# Editing a minibinder against bacterial triosephosphate isomerase

The target is a bacterial triosephosphate isomerase.

Target sequence: MIVANWKCNGSKAMINEWTNNFLTNYVETKKAFIGIAPPSIYIESILDTKLSKFKEINIGSQDIDISSGARTGAISSEMILDFDCKFSIIGHSERRQFFNEKNDEIKQKILKIANKTLTILCVGETEEENKNDQTKDVLKRQIEVIEDIEFNGSLVIAYEPVWAIGTGNTPTPDKINEIHKFIKDVVQSFSDNSAIPMVLYGGSVNQENAENFFKEESVDGALIGGASLDGRQFANIINIFNGINLK

Starting binder: RARRFFDDDDDLDDLTIFELIFLSLQLNRYLRENPDDPGSREVREVRRRLAAVRRRIQELQRRRRRRR

All structures and binding effects described here are inferred by computation, and none has been observed experimentally.

## Step 1

Here is the call for binder edits Ile21 to Thr, Ser24 to Phe and Leu25 to Tyr: predicted binding is sharply down. In the starting design, these helix 2 residues reach the target's 115–118 and 152–154 stretches, with Ser24 hydrogen-bonding to the Asn152 backbone. The variant has no reliable pose. Two added rings may crowd this face, and the start remains the running best.

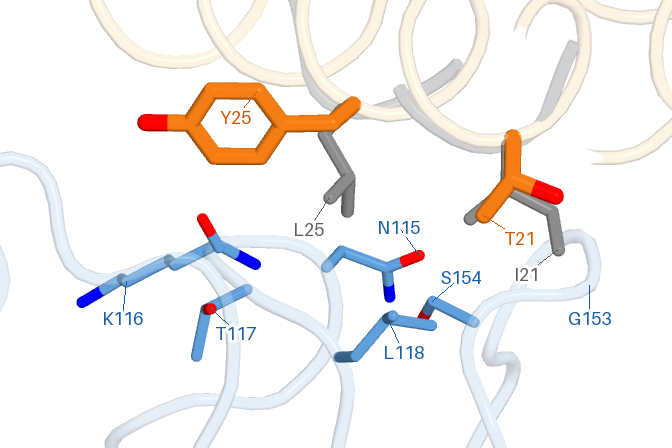
Leu25 to Tyr and Ile21 to Thr, overlaid on the earlier pose, with old side chains gray, new ones orange and target residues, including Lys116 and Leu118, blue. Each close-up shows one of several predicted models, with close polar atoms joined by dashes; the description keeps to bonds found in a majority of the models.

## Step 2

With Phe22 to Leu, Leu25 to Val and Gln58 to Glu, the binder is predicted to be far looser than the running best. Phe22 originally lies against target Phe33, Lys86 and Leu118, while Gln58, on helix 3, hydrogen-bonds to the target's Asn193 backbone. No dependable pose emerges. Shorter side chains and a new charge are both possible causes.

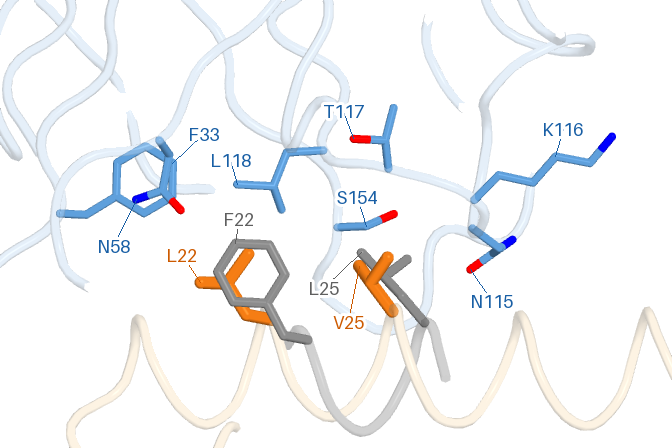
Leu25 to Val and Phe22 to Leu, near target Phe33, Thr117 and Leu118.

## Step 3

Predicted affinity for the Ile17 to Val, Phe18 to Met and Arg66 to Lys variant goes down. Val17 only grazes target Met198, which Ile17 packs against. Met18 keeps Phe18's contacts with target Met1, Phe33 and Met198 but trades Ala32 for Leu118. Position 66 stays uninvolved. The pose shifts and binder residues 21, 24 and 28 lose contacts, which may explain the decline.

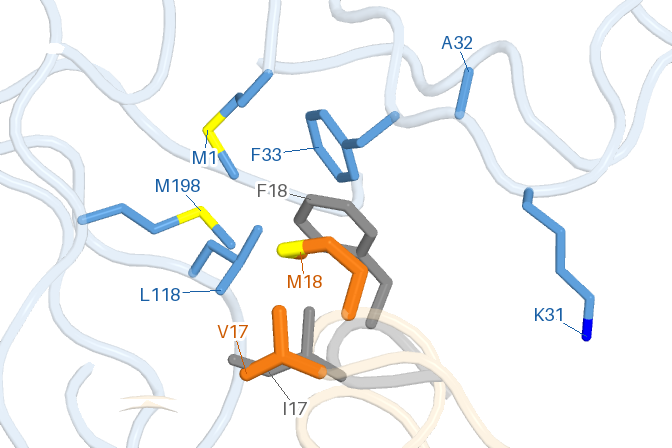
Phe18 to Met and Ile17 to Val, near target Met1, Phe33 and Met198.

## Step 4

For Ile21 to Tyr, Gln61 to Phe and Arg67 to Gln, the computed call is that binding falls steeply. No trustworthy pose is found. Ile21 sits against target Leu118, Gly153 and Ser154, where a ring may not fit, and Phe cannot make Gln61's side-chain hydrogen bond to the target's Ile196 backbone. Arg67 has no steady contact to lose.

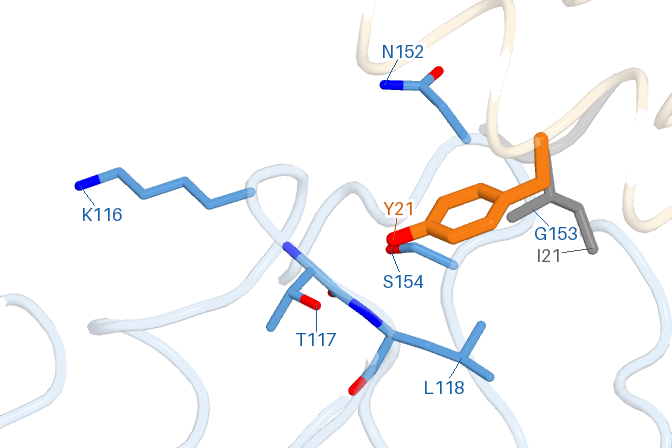
Ile21 to Tyr, near target Leu118, Gly153 and Ser154.

## Step 5

Glu19 to Gln, Ser24 to Gln and Asn28 to Phe give a binder modelled as tighter than the running best. Gln24 preserves the hydrogen bond to the target's Asn152 backbone, and Phe28 extends its packing from target Asn115 to Asn152 as well. Position 19 stays clear of the target. The ring's broader surface may outweigh contacts that binder residues 17, 18 and 21 lose as the pose shifts. All three edits are carried forward.

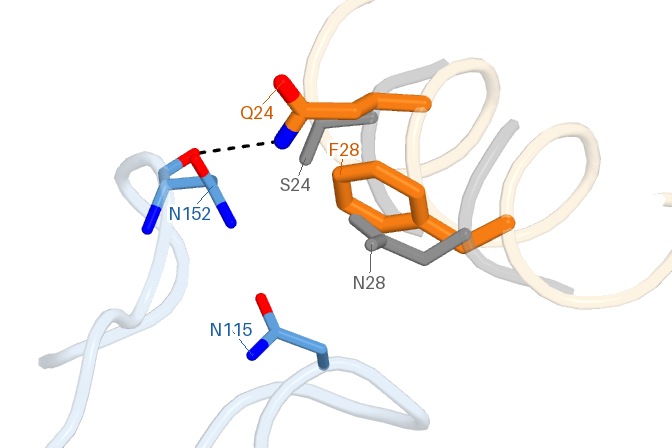
Asn28 to Phe and Ser24 to Gln, beside target Asn115 and Asn152.

## Step 6

Predicted affinity drops with Gln61 to Leu, Arg65 to Ser and Arg67 to Gln. In the running best, Gln61 rests on target Ala195 and Arg65 on Ile196. Their replacements merely brush the target in a shifted pose, while position 67 stays marginal. Thinner packing along this target loop is a plausible cause.

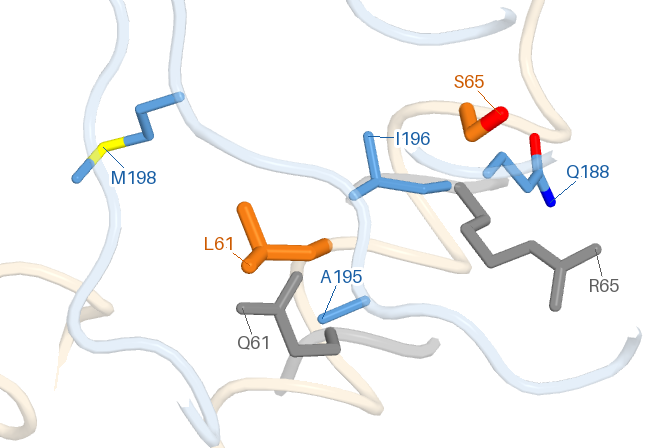
Arg65 to Ser and Gln61 to Leu, near target Ala195 and Ile196.

## Step 7

The call for Phe18 to Gly, Arg54 to Asn and Arg67 to Ser is a large fall in predicted binding, with no credible pose. Glycine removes the ring covering target Met1, Phe33 and Met198 and tends to destabilize helices. Asn54 may also be too short for Arg54's hydrogen bond to target Asn152.

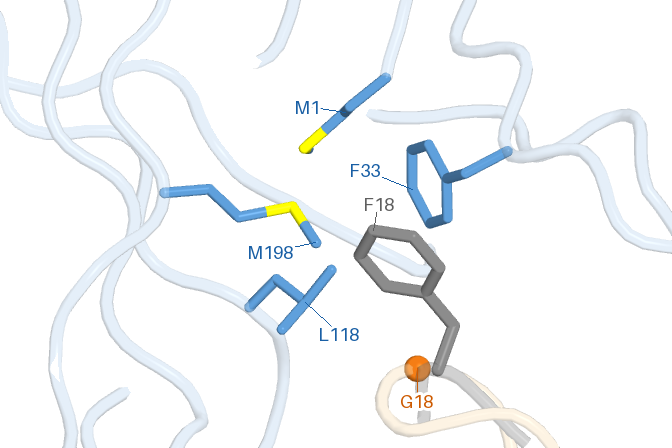
Phe18 to Gly, overlaid on the earlier pose, near target Met1, Phe33 and Met198.

## Step 8

The variant with Gln24 to Ser, Arg64 to Gln and Arg67 to Lys is expected to be looser than the running best. Ser24 loses the bond to the target's Asn152 backbone. Gln64 gives up a salt bridge to target Asp220 and a hydrogen bond to the Ile196 backbone, and Lys67 makes no lasting contact. Binder Gln61 picks up a bond to that backbone, apparently too little to compensate.

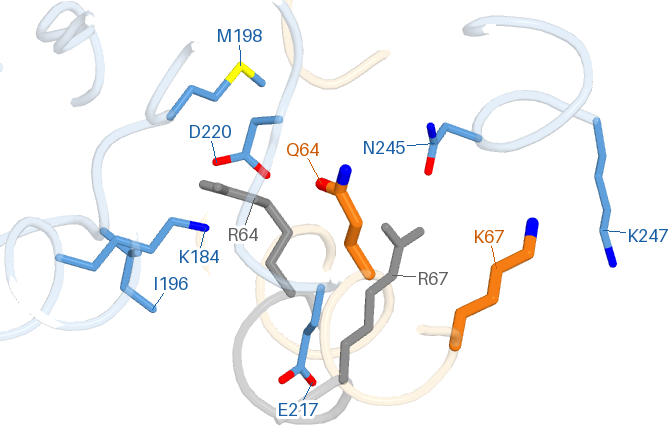
Arg64 to Gln and Arg67 to Lys, near target Ile196, Glu217 and Asp220.

## Step 9

Predicted affinity for Phe22 to Tyr, Arg54 to Gln and Arg64 to Ala stays about the same. Tyr22 loses target Leu118 but adds a hydrogen bond to the Lys86 backbone. Gln54 hardly reaches target Asn152, and Ala64 leaves the interface. Arg64's salt bridge thus looks dispensable, perhaps because nearby target Lys184 repels the arginine. The running best is unchanged.

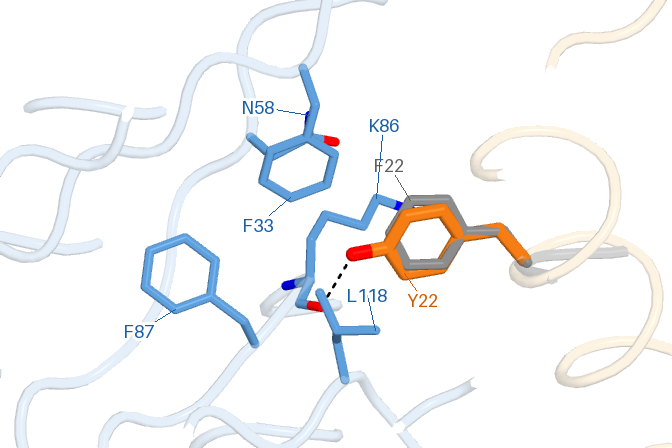
Phe22 to Tyr, near target Phe33, Lys86 and Leu118.

## Step 10

For Phe22 to Ile, Phe28 to Val and Arg68 to His, the call is that predicted binding is roughly flat. Ile22 retains only target Lys86, and Val28 just skims Asn115. His68 swaps a salt bridge with target Asp185 for packing on Lys181 and Ile196. New links from binder Arg29 to target Asp84 and binder Gln24 to target Ser154 may offset the lost packing. None of these edits is kept.

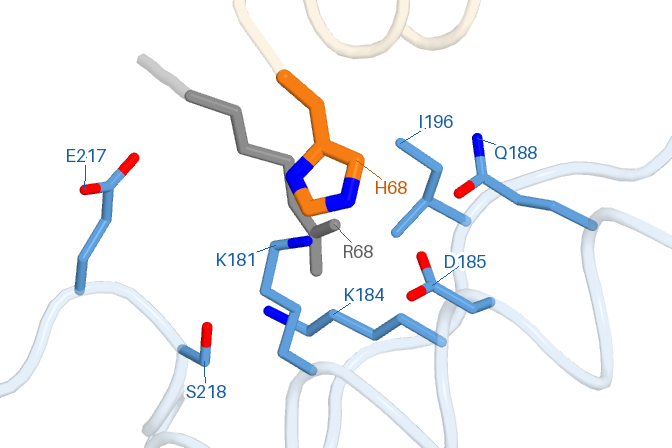
Arg68 to His, near target Lys181, Asp185 and Ile196.

## Step 11

Phe28 to Asn, Arg54 to His and Gln61 to Leu yield a binder computed to be looser than the running best. His54 maintains the hydrogen bond to target Asn152. However, Asn28 gives up the ring's packing on target Asn115 and Asn152, and Leu61 scarcely meets Ala195, so these two are the likelier causes.

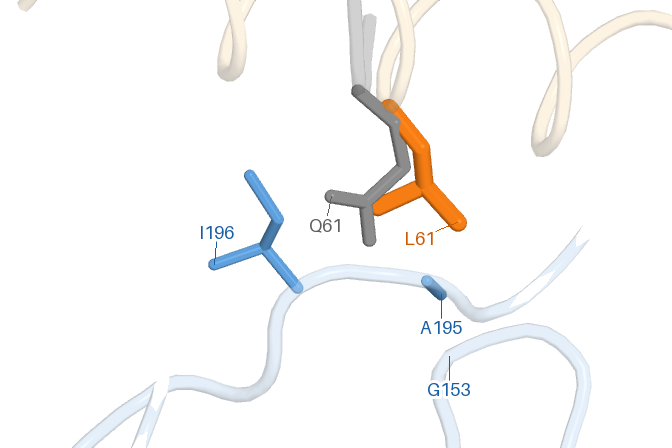
Gln61 to Leu, near target Gly153, Ala195 and Ile196.

## Step 12

Predicted affinity for Phe18 to His, Arg32 to Met and Arg64 to Val goes down sharply, and no pose is convincing. Histidine brings polar atoms to the oily patch of target Met1, Phe33 and Met198, a probable mismatch. Arg32's packing on target Lys116 and Arg64's polar bonds are also at stake.

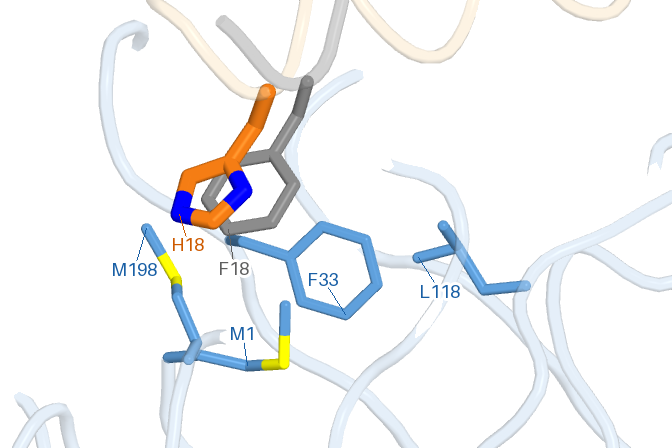
Phe18 to His, near target Met1, Phe33 and Met198.

## Step 13

Here is the call for Gln24 to Ala, Leu25 to Ile and Arg64 to His: modelled binding is down. Ile25 keeps its packing on target residues 115–117 and adds Ser154, while His64 only grazes Asp220. The pose shifts, with some gains elsewhere. Ala24 cannot hydrogen-bond to the target's Asn152 backbone, a loss shared with step 8 that may matter in both.

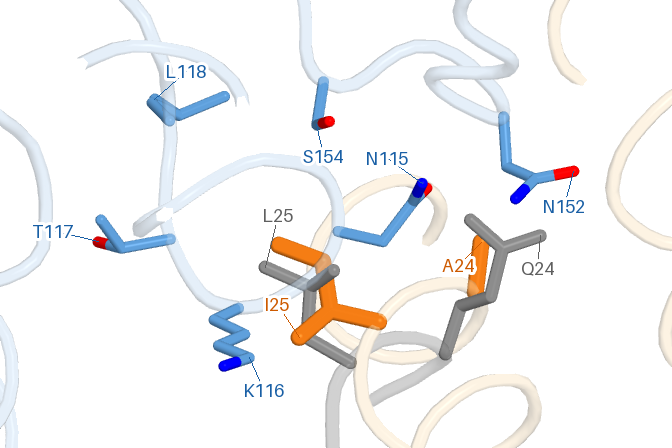
Leu25 to Ile and Gln24 to Ala, near target Lys116, Thr117 and Asn152.

## Step 14

With Ile17 to Met, Phe18 to Leu and Arg64 to Gln, the binder is predicted to be on par with the running best, which stays in place. Position 17 loses an already faint contact, and Gln64 sheds its polar bonds. Leu18 holds target Phe33 and Met198 and exchanges Met1 for Leu118, suggesting that a sizable nonpolar side chain can serve without a ring. Binder Arg29 also gains a salt bridge to target Asp84.

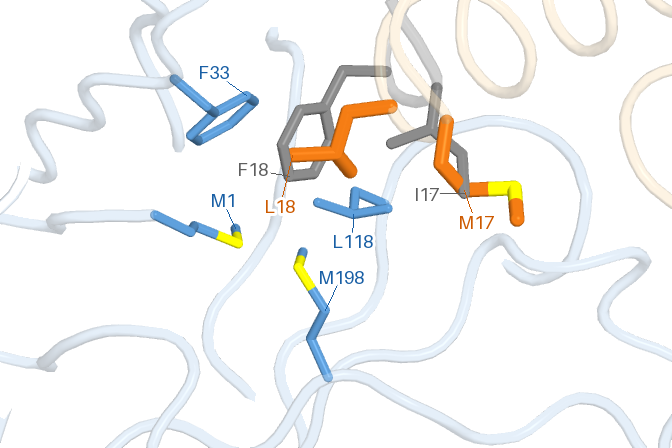
Phe18 to Leu and Ile17 to Met, near target Phe33, Leu118 and Met198.

## Step 15

Predicted affinity rises with Phe22 to Asn, Gln58 to Ile and Arg65 to His. Asn22 still touches target Phe33 and replaces other packing with hydrogen bonds to the target's Ala32 backbone and Asn58. Binder position 58, previously disengaged, now packs on target Asn152 and Ala195. His65 adds packing on target Lys184 and hydrogen bonds to Asp185 and Gln188.

As the pose shifts, binder Phe18 gains target Ala32 and Phe241, while binder Ile21 and Leu25 lose some contacts. Any of the edits could drive the gain, and all enter the running best.

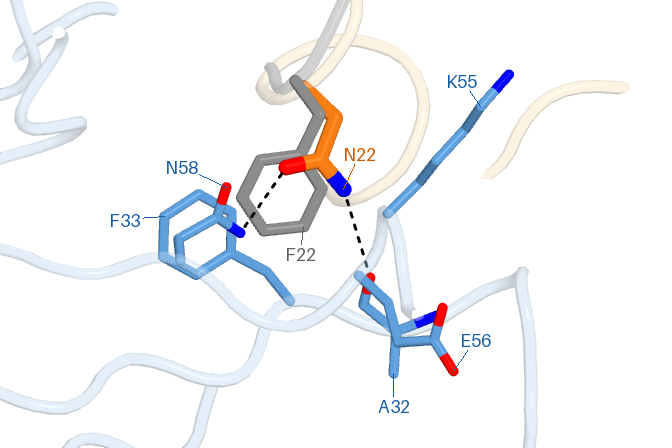
Phe22 to Asn, with the old binder overlaid on the new pose, near target Ala32, Phe33 and Asn58.

## Step 16

Arg29 to Val, Arg54 to Gln and Arg64 to Trp give a binder expected to be tighter than the running best. Val29 forfeits a salt bridge to target Asp84 but packs on Asp84 and Lys86, without a positive charge beside that lysine. Gln54 stays on target Asn152 and drops a hydrogen bond to Asn115. Trp64 trades the salt bridge with target Asp220 for packing on Lys184. Less repulsion and nonpolar contact with lysine side chains may explain the gain. All three edits are kept.

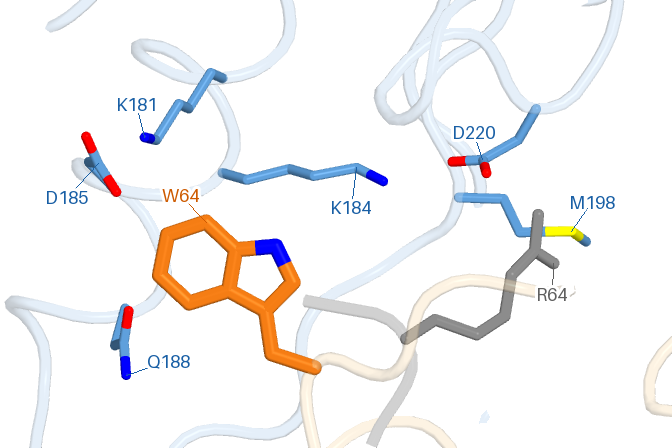
Arg64 to Trp, near target Lys184 and Asp220.

## What this target wants

The best design combines the edits of steps 5, 15 and 16. It has a confident modelled interface and is predicted to bind far better than the start.

Final binder: RARRFFDDDDDLDDLTIFQLINLQLQLFVYLRENPDDPGSREVREVRRRLAAVQRRIIELQRRWHRRR

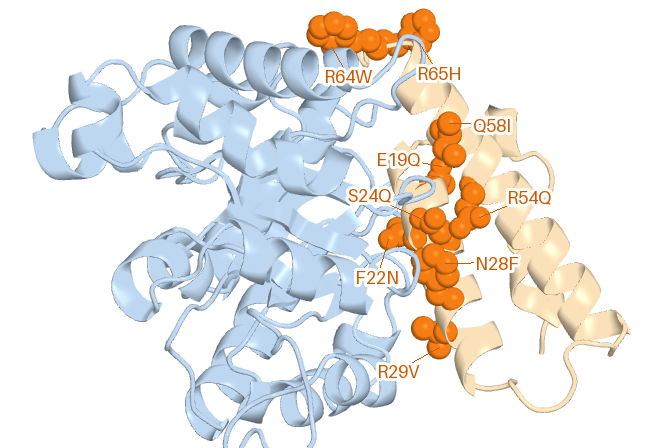
The final complex, with the target pale blue, the binder pale orange and side chains that differ from the start as orange spheres.

Because edits came in threes, preferences at single positions are inferences. The predictions favor a nonpolar face on binder helix 2: Phe18, or possibly Leu, on the target's Phe33 and Met198 patch, Ile21 and Leu25 against target Leu118, and Phe28 over target residues 115–117. Around it, they favor hydrogen bonds to the target backbone, from binder Asn22 to Ala32 and from binder Gln24 to Asn152.

Further along the binder, they favor Ile58 on target Asn152 and Gln61 on target Ala195 and Ile196. Uncharged Val29 and Trp64 suit the target's Lys86 and Lys184, where the original arginines' salt bridges appear expendable.

The predictions argue against Gly or His at binder position 18, replacing Ile21 or Leu25, shortening Gln24, and putting Leu or Phe at position 61.